Fitting an antibody to a charged helix on a plant chitinase

How does a protein grip a surface that mixes opposite charges with very small side chains? The target, a chitinase from a flowering plant, poses this problem along a helix and its neighbouring loop. Aspartates, lysine and arginine call for polar partners, while alanine and glycine leave the helix backbone close to the surface.

Target sequence: MTGQWTPNGNDLVASDATVSFKTAFWFWMTPQSPKPSCHAVITGQWTPSADDQAAGRVPGYGEITNIINGGVECGHGADDKVADRIGFYKRYCDMLGVSYGDNLDCYNQRPYPPS

The binder is an antibody Fv with a heavy chain (HC) and a light chain (LC), each numbered sequentially.

Starting design: VH: DVQLQESGPSLVKPSQTLSLTCSVTGDSITSGDWSWIRKFPGNRLEYMGYVSSSGKTYYNPSLKSRISITRDTSKNQYYLDLNSVTTEDTATYYCANTPGFYWGQGTLVTVSA VL: DIVLTQSPATLSVTPGNSVSLSCRASQSVVELLHWYQQKSHESPRLLIKYADELESGIPSRFRGRGRGTRFRLSINSVETEDFGMYFCQQRFDDLVTFGGGTKLEIK

Modelled complex:
Amino acid sequence: MTGQWTPNGNDLVASDATVSFKTAFWFWMTPQSPKPSCHAVITGQWTPSADDQAAGRVPGYGEITNIINGGVECGHGADDKVADRIGFYKRYCDMLGVSYGDNLDCYNQRPYPPS
Amino acid sequence: DVQLQESGPSLVKPSQTLSLTCSVTGDSITSGDWSWIRKFPGNRLEYMGYVSSSGKTYYNPSLKSRISITRDTSKNQYYLDLNSVTTEDTATYYCANTPGFYWGQGTLVTVSA
Amino acid sequence: DIVLTQSPATLSVTPGNSVSLSCRASQSVVELLHWYQQKSHESPRLLIKYADELESGIPSRFRGRGRGTRFRLSINSVETEDFGMYFCQQRFDDLVTFGGGTKLEIK
């Protein structure tokens, strides 16, 4: 695995953490056709297409999981990774005092095809 | 700082509708989910359902279409209607927030001819 | 529905001894498992949230542990005020369920 080297190791560590956060935020906010952005799904801005409806993709946290890692986690019934994501999601919703919403798993959603 | 209080009749006749009110103070019912739970004689707890922050409802399948949970956000109250009651619906009824940090005192409802 | 099975159904203990109560879920609830105490004629009282987080105001002799499908509530050095019913509750599913309860009684 190739790594990036710099003369100042402290700058690399800080830069690496900042780059990781900015990349995760960018991914969350950026649609990647045919995937909507995670932000659009969670804020209710996304309307499923005809293809999405046929695939069982619906607004809710389960669609977030499908966007992030559906090829591994979605469409084959109960999945331990999906359950872990739901647990984390519910605990955060409790901290924020907000409802979980509907459709929290992607157990029966067809994954997006590989790009 | 959140308080919930049940009110309604303590006696209901079979085949009638059981109607209860939960008054909430210290928080808005548009924040979070708000539940009804009952305890039968013999200490079994049954989760009946909830109304979500957006006003959607989720019901225990065992209660099917007999149950209705509604709310009035202007009064900060939410309600339970349980239709076609039988003596098996005799229980102490609680309102509670989800995940159950705050519970009302509970109200015993007896279903008797 | 996620079924929670609590064991034992009744636990007789002499004050001062320690006990452990079990809750088993029919499928993983991750850590979304809470423990309640209910004494006669009272509302349920939250003891432990998220499997292992002690609720404010609850004595430190209460401890929770577990994740997934197997959970335990421990009471170190039981006091006379601890007798009553204990329930586990899961909220992983849209519809919350409770265990059948464990009655903790004086031996």
């Amino acid at each position: 695995m190739t790594g990036q080297w710099t003369p100042n190791g402290n700058d690399l560590v800080a830069s690496d953490a900042t780059v990781s956060f900015k990349t995760a935020f960018w991914f969350w906010m950026t649609p990647q056709s045919p995937k909507p952005s995670c932000h659009a799904v969670i804020t209710g801005q996304w309307t499923p297409s005809a293809d999405d409806q046929a695939a069982g993709r619906v607004p809710g946290y389960g669609e977030i999981t499908n966007i992030i890692n559906g090829g591994v986690e979605c469409g084959h019934g109960a999945d331990d990774k999906v359950a872990d994501r739901i647990g984390f999601y519910k605990r955060y919703c409790d901290m924020l005092g907000v409802s979980y919403g509907d459709n929290l798993d992607c157990y029966n959603q067809r994954p997006y095809p590989p790009s | 700082d959140v308080q919930l209080q049940e009110s309604g009749p303590s006696l209901v006749k079979p085949s009638q509708t059981l109607s209860l009110t939960c008054s909430v103070t210290g928080d808005s019912i548009t924040s979070g989910d708000w539940s009804w739970i009952r305890k039968f004689p013999g200490n079994r707890l049954e989760y009946m359902g909830y109304v979500s922050s957006s006003g959607k409802t989720y019901y225990n399948p065992s209660l099917k279409s007999r149950i209705s949970i509604t709310r009035d956000t202007s009064k900060n109250q939410y309600y339970l209607d349980l239709n076609s009651v039988t003596t098996e619906d005799t229980a102490t009824y609680y309102c509670a927030n989800t995940p159950g940090f705050y519970w009302g005192q509970g109200t015993l409802v007896t279903v008797s001819a | 529905d996620i079924v929670l099975t609590q064991s034992p159904a009744t636990l007789s203990v002499t004050p001062g001894n320690s006990v452990s109560l079990s809750c088993r879920a029919s499928q993983s609830v991750v850590e979304l498992l809470h423990w309640y105490q209910q004494k006669s004629h009272e509302s349920p009282r939250l003891l432990i949230k998220y499997a292992d987080e002690l609720e404010s105001g609850i004595p430190s002799r209460f401890r929770g542990r577990g994740r997934g499908t197997r959970f335990r509530l421990s009471i170190n050095s039981v006091e006379t005020e601890d007798f009553g019913m204990y329930f586990c509750q899961q909220r992983f599913d849209d519809l919350v369920t409770f265990g059948g309860g464990t009655k903790l009684e004086i031996k």

Binder residues carry HC or LC; all others belong to the target. The site spans Asp80 to Asp94 on the helix and Ser99 to Asp102 on the loop. All structures and outcomes here are computed, and none is measured. Each mutant is made from, and compared with, the working design, meaning the best so far.

Is predicted binding stronger or weaker with HC aspartate 33 to isoleucine? Result: neither; about equal. HC Asp33 rests against the target's Ser99, whereas isoleucine only grazes Gly97 and Val98. The pose shifts, gaining a backbone hydrogen bond at Gly97 and some packing but losing a contact at Ala83, and these changes may cancel. The starting design stays.

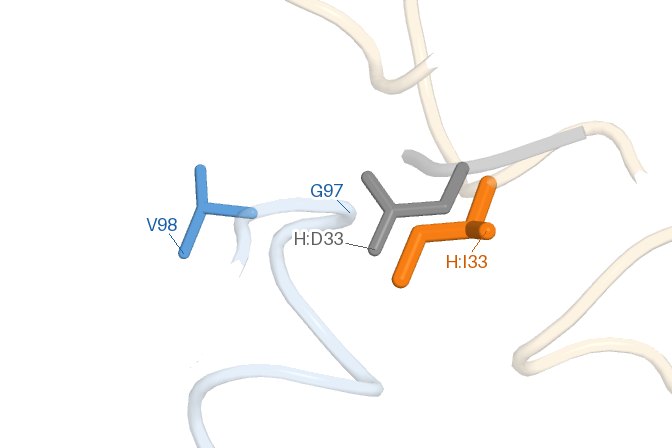
HC aspartate 33 to isoleucine near the target's Gly97 and Val98, with the old binder laid onto the new pose (old side chain gray, new orange, target blue). Here and below, any dashes link polar atoms that lie close in one sampled model; some don't hold up in repeat predictions, and the text doesn't count them.

What do LC tyrosine 50 to arginine and LC phenylalanine 92 to histidine do to the modelled bound state? Result: it is destabilised. LC Tyr50 lies against the target's Arg91 and hydrogen-bonds to Asp94, while LC Phe92 covers Ala83 and Ile86. The mutant cannot be placed reliably, so neither substitution can be singled out, and both are dropped.

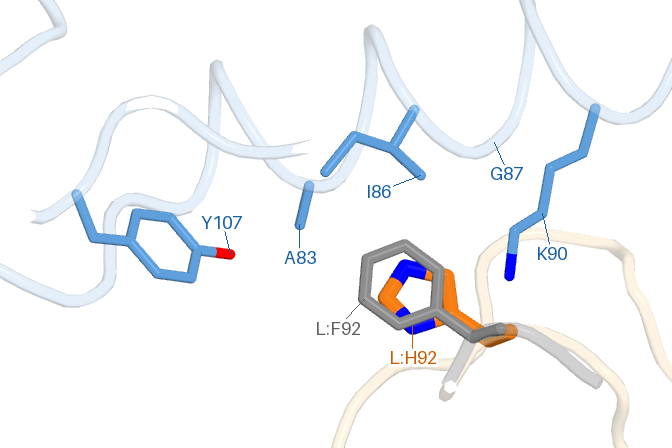
LC phenylalanine 92 to histidine, with the target's Ala83, Ile86 and Lys90.

Does a mutant with LC leucine 32 to proline and LC tyrosine 50 to phenylalanine retain less predicted affinity? Result: yes, it retains less and is set aside. LC Leu32 sits on the target's Gly87 and Lys90. Proline constrains the backbone, and phenylalanine lacks the hydroxyl for Asp94. Either could matter, but no dependable pose emerges to tell us.

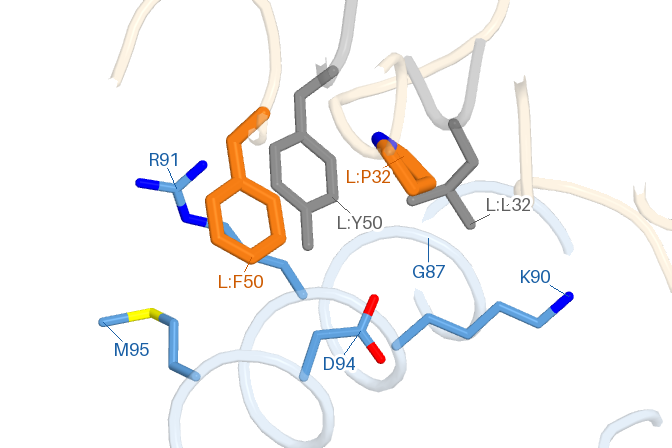
LC leucine 32 to proline and tyrosine 50 to phenylalanine, with the target's Gly87, Lys90, Arg91 and Asp94.

Stronger or weaker: what is predicted for LC tyrosine 50 to tryptophan with LC arginine 91 to leucine? Result: weaker. The pair removes the groups that hydrogen-bond to the target's Asp94 and Tyr100. That is a plausible cost, though the pose is too uncertain to confirm it. Neither is kept.

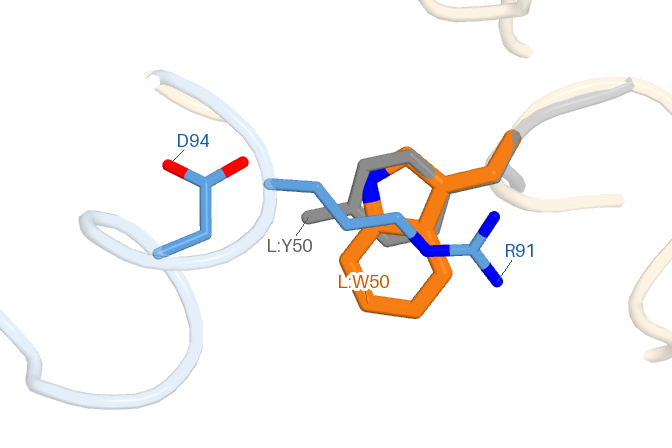
LC tyrosine 50 to tryptophan, laid onto the earlier pose beside the target's Arg91 and Asp94.

How does LC valine 30 to alanine affect the modelled bound state? Result: it is greatly stabilised. Valine presses on the target's Ala83; alanine just brushes Ala83, Asp84 and Gly87, and neighbouring LC Glu31 now packs against Gly87. A smaller side chain probably lets CDR-L1 settle closer to this flat stretch of helix. This becomes the working design.

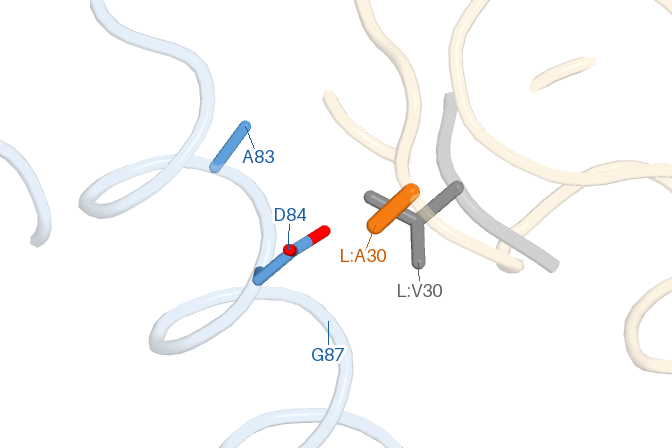
LC valine 30 to alanine, with the target's Ala83, Asp84 and Gly87.

Does HC aspartate 33 to tyrosine lower the predicted affinity? Result: no, it raises it. In the working design, this CDR-H1 aspartate has no consistent partner. Tyrosine packs on the target's Tyr100 and hydrogen-bonds to its backbone and to Ser99. A long ring with a polar tip seems to supply what aspartate and isoleucine cannot, and it is carried forward.

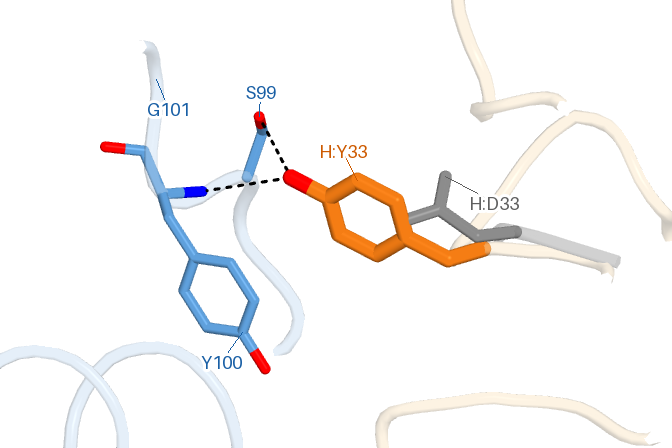
HC aspartate 33 to tyrosine, with the target's Ser99, Tyr100 and Gly101.

Is binding expected to be stronger or weaker with LC glutamate 53 to glycine? Result: about equal. A salt bridge to the target's Arg91 disappears and nothing replaces it. Exposed salt bridges compete with water, which may explain why this one adds so little. The glutamate stays.

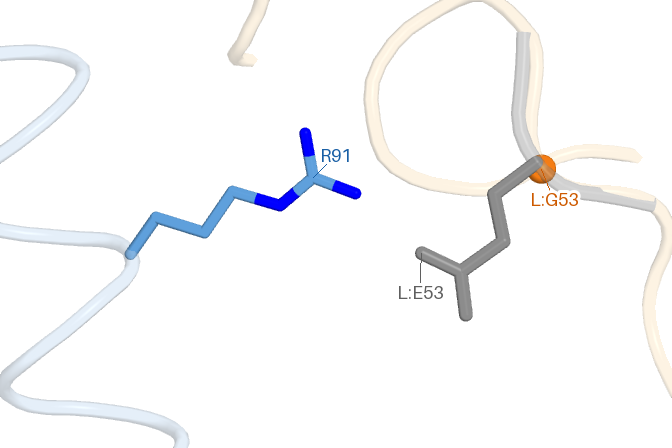
LC glutamate 53 to glycine, with the target's Arg91.

What happens to the modelled bound state with LC serine 28 to tryptophan and LC phenylalanine 92 to leucine? Result: it is stabilised. Serine hardly reaches the helix, but tryptophan spreads over the target's Asp80, Ala83 and Asp84 and hydrogen-bonds to Asp84. Leucine preserves the packing on Ala83 and Ile86 and the backbone hydrogen bond to Lys90. Elsewhere, LC Arg67 gains packing on Phe88 and HC Lys56 on Asp102, while LC Glu31 leaves Gly87. The credit cannot be divided, and both substitutions join the working design.

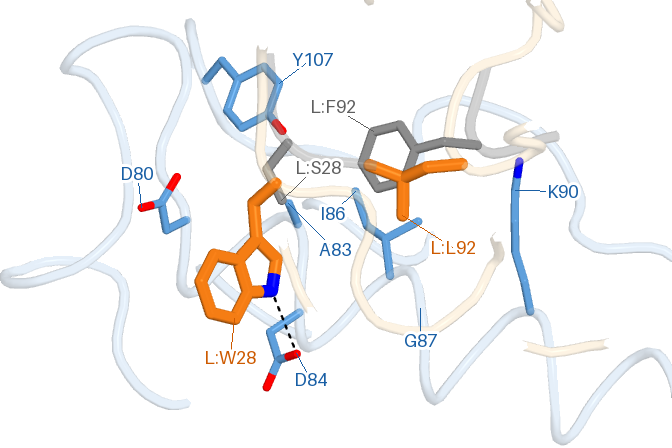
LC serine 28 to tryptophan and phenylalanine 92 to leucine, with the target's Asp80, Ala83, Asp84 and Ile86.

Does HC serine 53 to methionine cost any predicted affinity? Result: no, it retains about the same. Serine skims the target's Ser99, and methionine lies against both Val98 and Ser99. The added contact brings no evident benefit, perhaps because a flexible side chain pays for being held still. Serine remains.

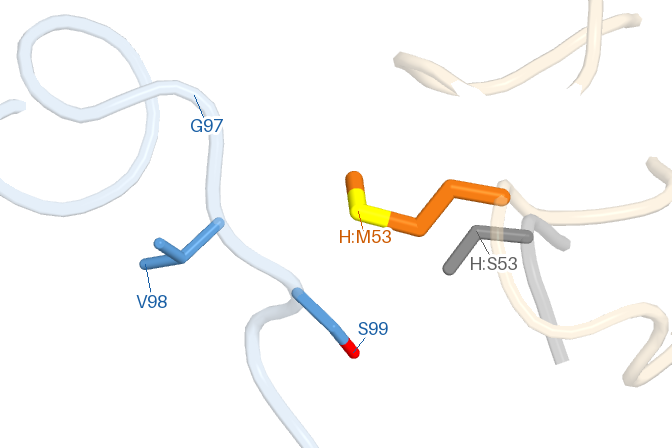
HC serine 53 to methionine, with the target's Gly97, Val98 and Ser99.

Which word fits the predicted binding of LC tyrosine 50 to arginine on its own, stronger or weaker? Result: weaker, by a wide margin. Arginine loses the hydrogen bond to the target's Asp94 and puts a positive charge beside Arg91. LC Glu31, Leu32 and Arg67 also lose packing. Repulsion and the missing bond probably both contribute, and tyrosine is kept.

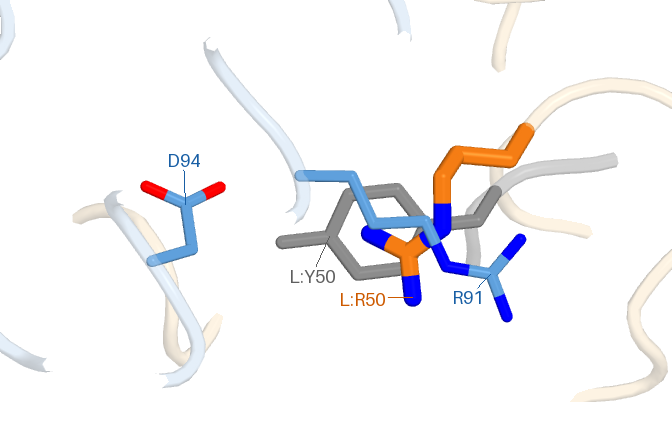
LC tyrosine 50 to arginine, with the target's Arg91 and Asp94.

How does the modelled bound state respond to LC leucine 92 to arginine? Result: it is greatly destabilised. Arginine still meets the target's Ala83 but loses Ile86 and the backbone bond to Lys90, suggesting that charge suits this nonpolar patch poorly. The pose shifts, and new HC hydrogen bonds to the loop come at the expense of others, including the salt bridge from HC Lys56 to Asp102. Leucine stays.

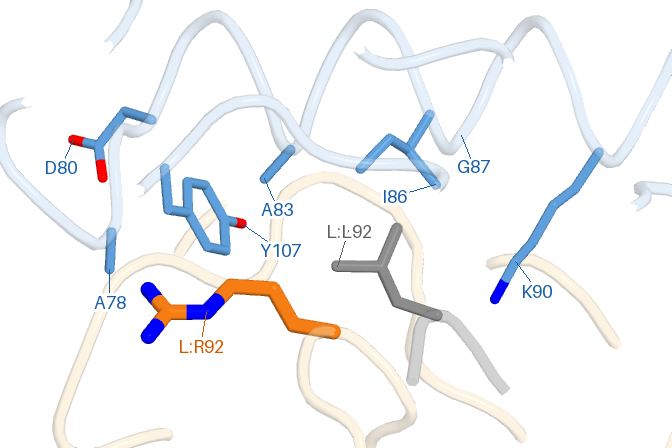
LC leucine 92 to arginine, with the target's Ala83, Ile86 and Lys90.

Is less affinity predicted with LC glutamate 53 to valine? Result: no, about the same. The salt bridge to the target's Arg91 gives way to a glancing contact, and HC Lys56 loses its packing on Asp102. As with glycine, the bridge appears dispensable, possibly because LC Glu31 also pairs with that arginine. The working design is unchanged.

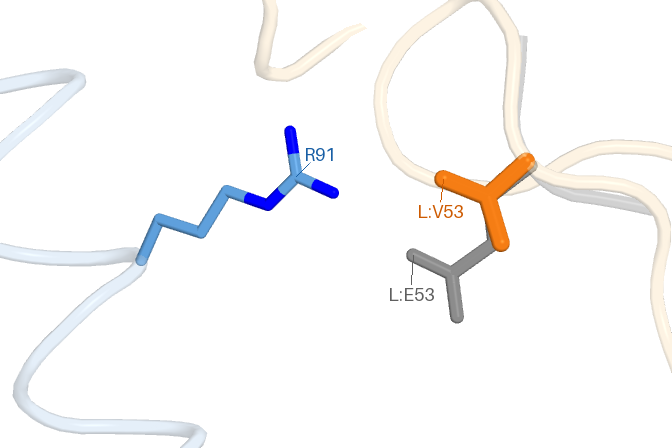
LC glutamate 53 to valine, with the target's Arg91.

Should we expect stronger or weaker binding from HC serine 53 to tryptophan with LC leucine 92 to proline? Result: the prediction is much weaker. Tryptophan adds bulk near the target's Ser99, and proline may distort the CDR-L3 backbone that bonds to Lys90. Without a trustworthy pose these remain guesses, and both are discarded.

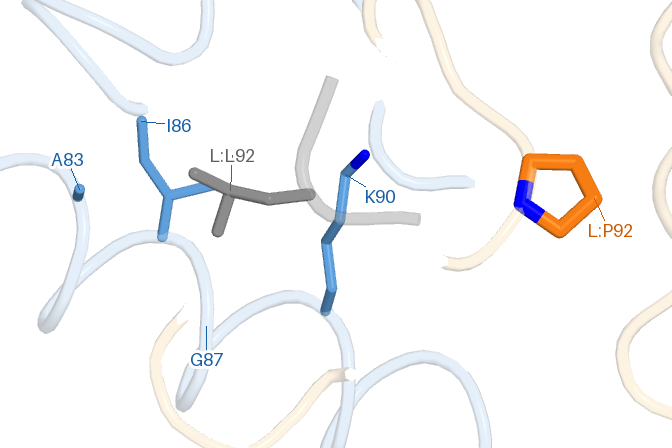
LC leucine 92 to proline, laid onto the earlier pose beside the target's Ala83, Ile86 and Lys90.

What do LC alanine 30 to valine and LC leucine 92 to phenylalanine do to the modelled bound state? Result: it is greatly destabilised. Valine bears on the target's Ala83, Asp84 and Gly87, and phenylalanine makes the same contacts as leucine. Yet LC Trp28 loses its packing on Ala83 and Asp84, and LC Arg67 leaves Phe88. The restored bulk may hold these neighbours off the helix. Neither reversal is kept.

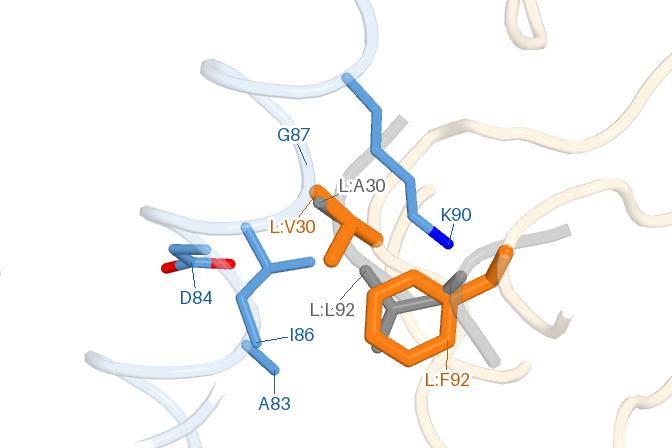
LC alanine 30 to valine and leucine 92 to phenylalanine, with the target's Ala83, Asp84, Ile86 and Gly87.

Does pairing LC leucine 32 to methionine with LC leucine 92 to phenylalanine leave less predicted affinity? Result: yes, far less. Methionine keeps the contact with the target's Lys90 but loses Gly87, while phenylalanine again matches leucine's contacts. So small a change does not fully explain the drop, and either substitution could be responsible. Both leucines stay.

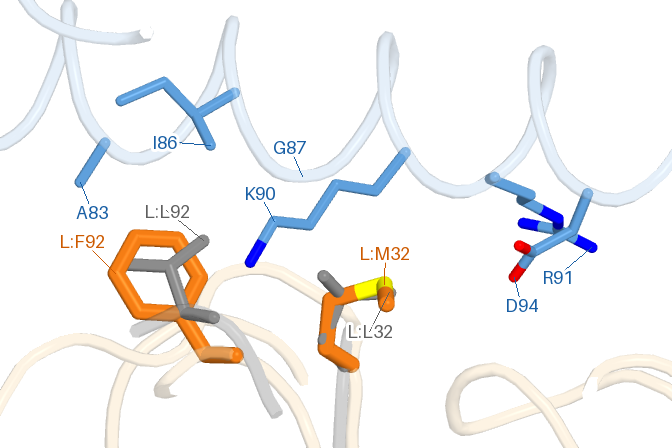
LC leucine 32 to methionine and leucine 92 to phenylalanine, with the target's Ile86, Gly87 and Lys90.

Is predicted binding stronger or weaker with LC alanine 30 to tryptophan? Result: far weaker. Where alanine makes only light contact, tryptophan covers the target's Asp84, Gly87, Phe88 and Arg91. However, LC Glu31, Tyr50 and Arg67 lose packing on Arg91, Asp94 and Phe88, respectively. The ring seems to act as a wedge, gaining contacts at its neighbours' expense. Alanine stays.

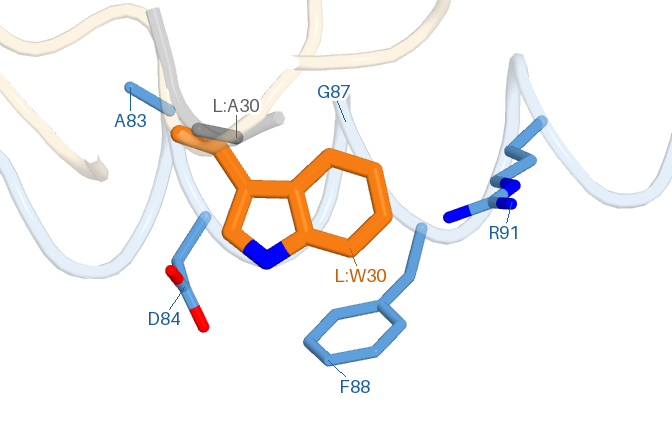
LC alanine 30 to tryptophan, with the target's Asp84, Gly87, Phe88 and Arg91.

The best design overall carries HC Tyr33 with LC Trp28, Ala30 and Leu92. It is predicted to bind far better than the start, with a confidently modelled interface.

Final design: VH: DVQLQESGPSLVKPSQTLSLTCSVTGDSITSGYWSWIRKFPGNRLEYMGYVSSSGKTYYNPSLKSRISITRDTSKNQYYLDLNSVTTEDTATYYCANTPGFYWGQGTLVTVSA VL: DIVLTQSPATLSVTPGNSVSLSCRASQWVAELLHWYQQKSHESPRLLIKYADELESGIPSRFRGRGRGTRFRLSINSVETEDFGMYFCQQRLDDLVTFGGGTKLEIK

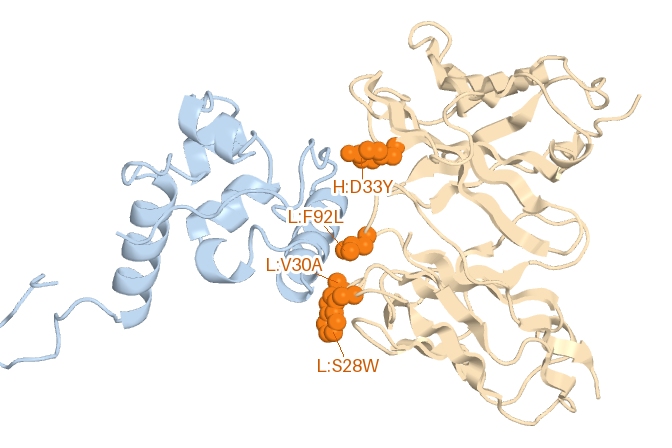
The whole final complex, with the target pale blue, the binder pale orange and the changed side chains as orange spheres.

So what does this target want? Along the helix, the predictions favour a small side chain at LC 30, facing Ala83 and Gly87, and a tyrosine at LC 50 that packs on Arg91 and bonds to Asp94. They also favour tryptophan at LC 28, over Asp80 and Asp84, together with leucine at LC 92, against Ile86. On the loop, they favour tyrosine at HC 33, offering a ring and a hydroxyl to Tyr100.

LC Leu32 covers Gly87 and Lys90, and salt bridges join LC Glu31 to Arg91, LC Arg67 to Asp84 and HC Lys56 to Asp102, though none of these is tested alone. Position 53 in either chain tolerates some change without gain. The predictions argue against bulk at LC 30 and arginine at LC 50 or LC 92, and, less firmly, against proline at LC 32 or LC 92.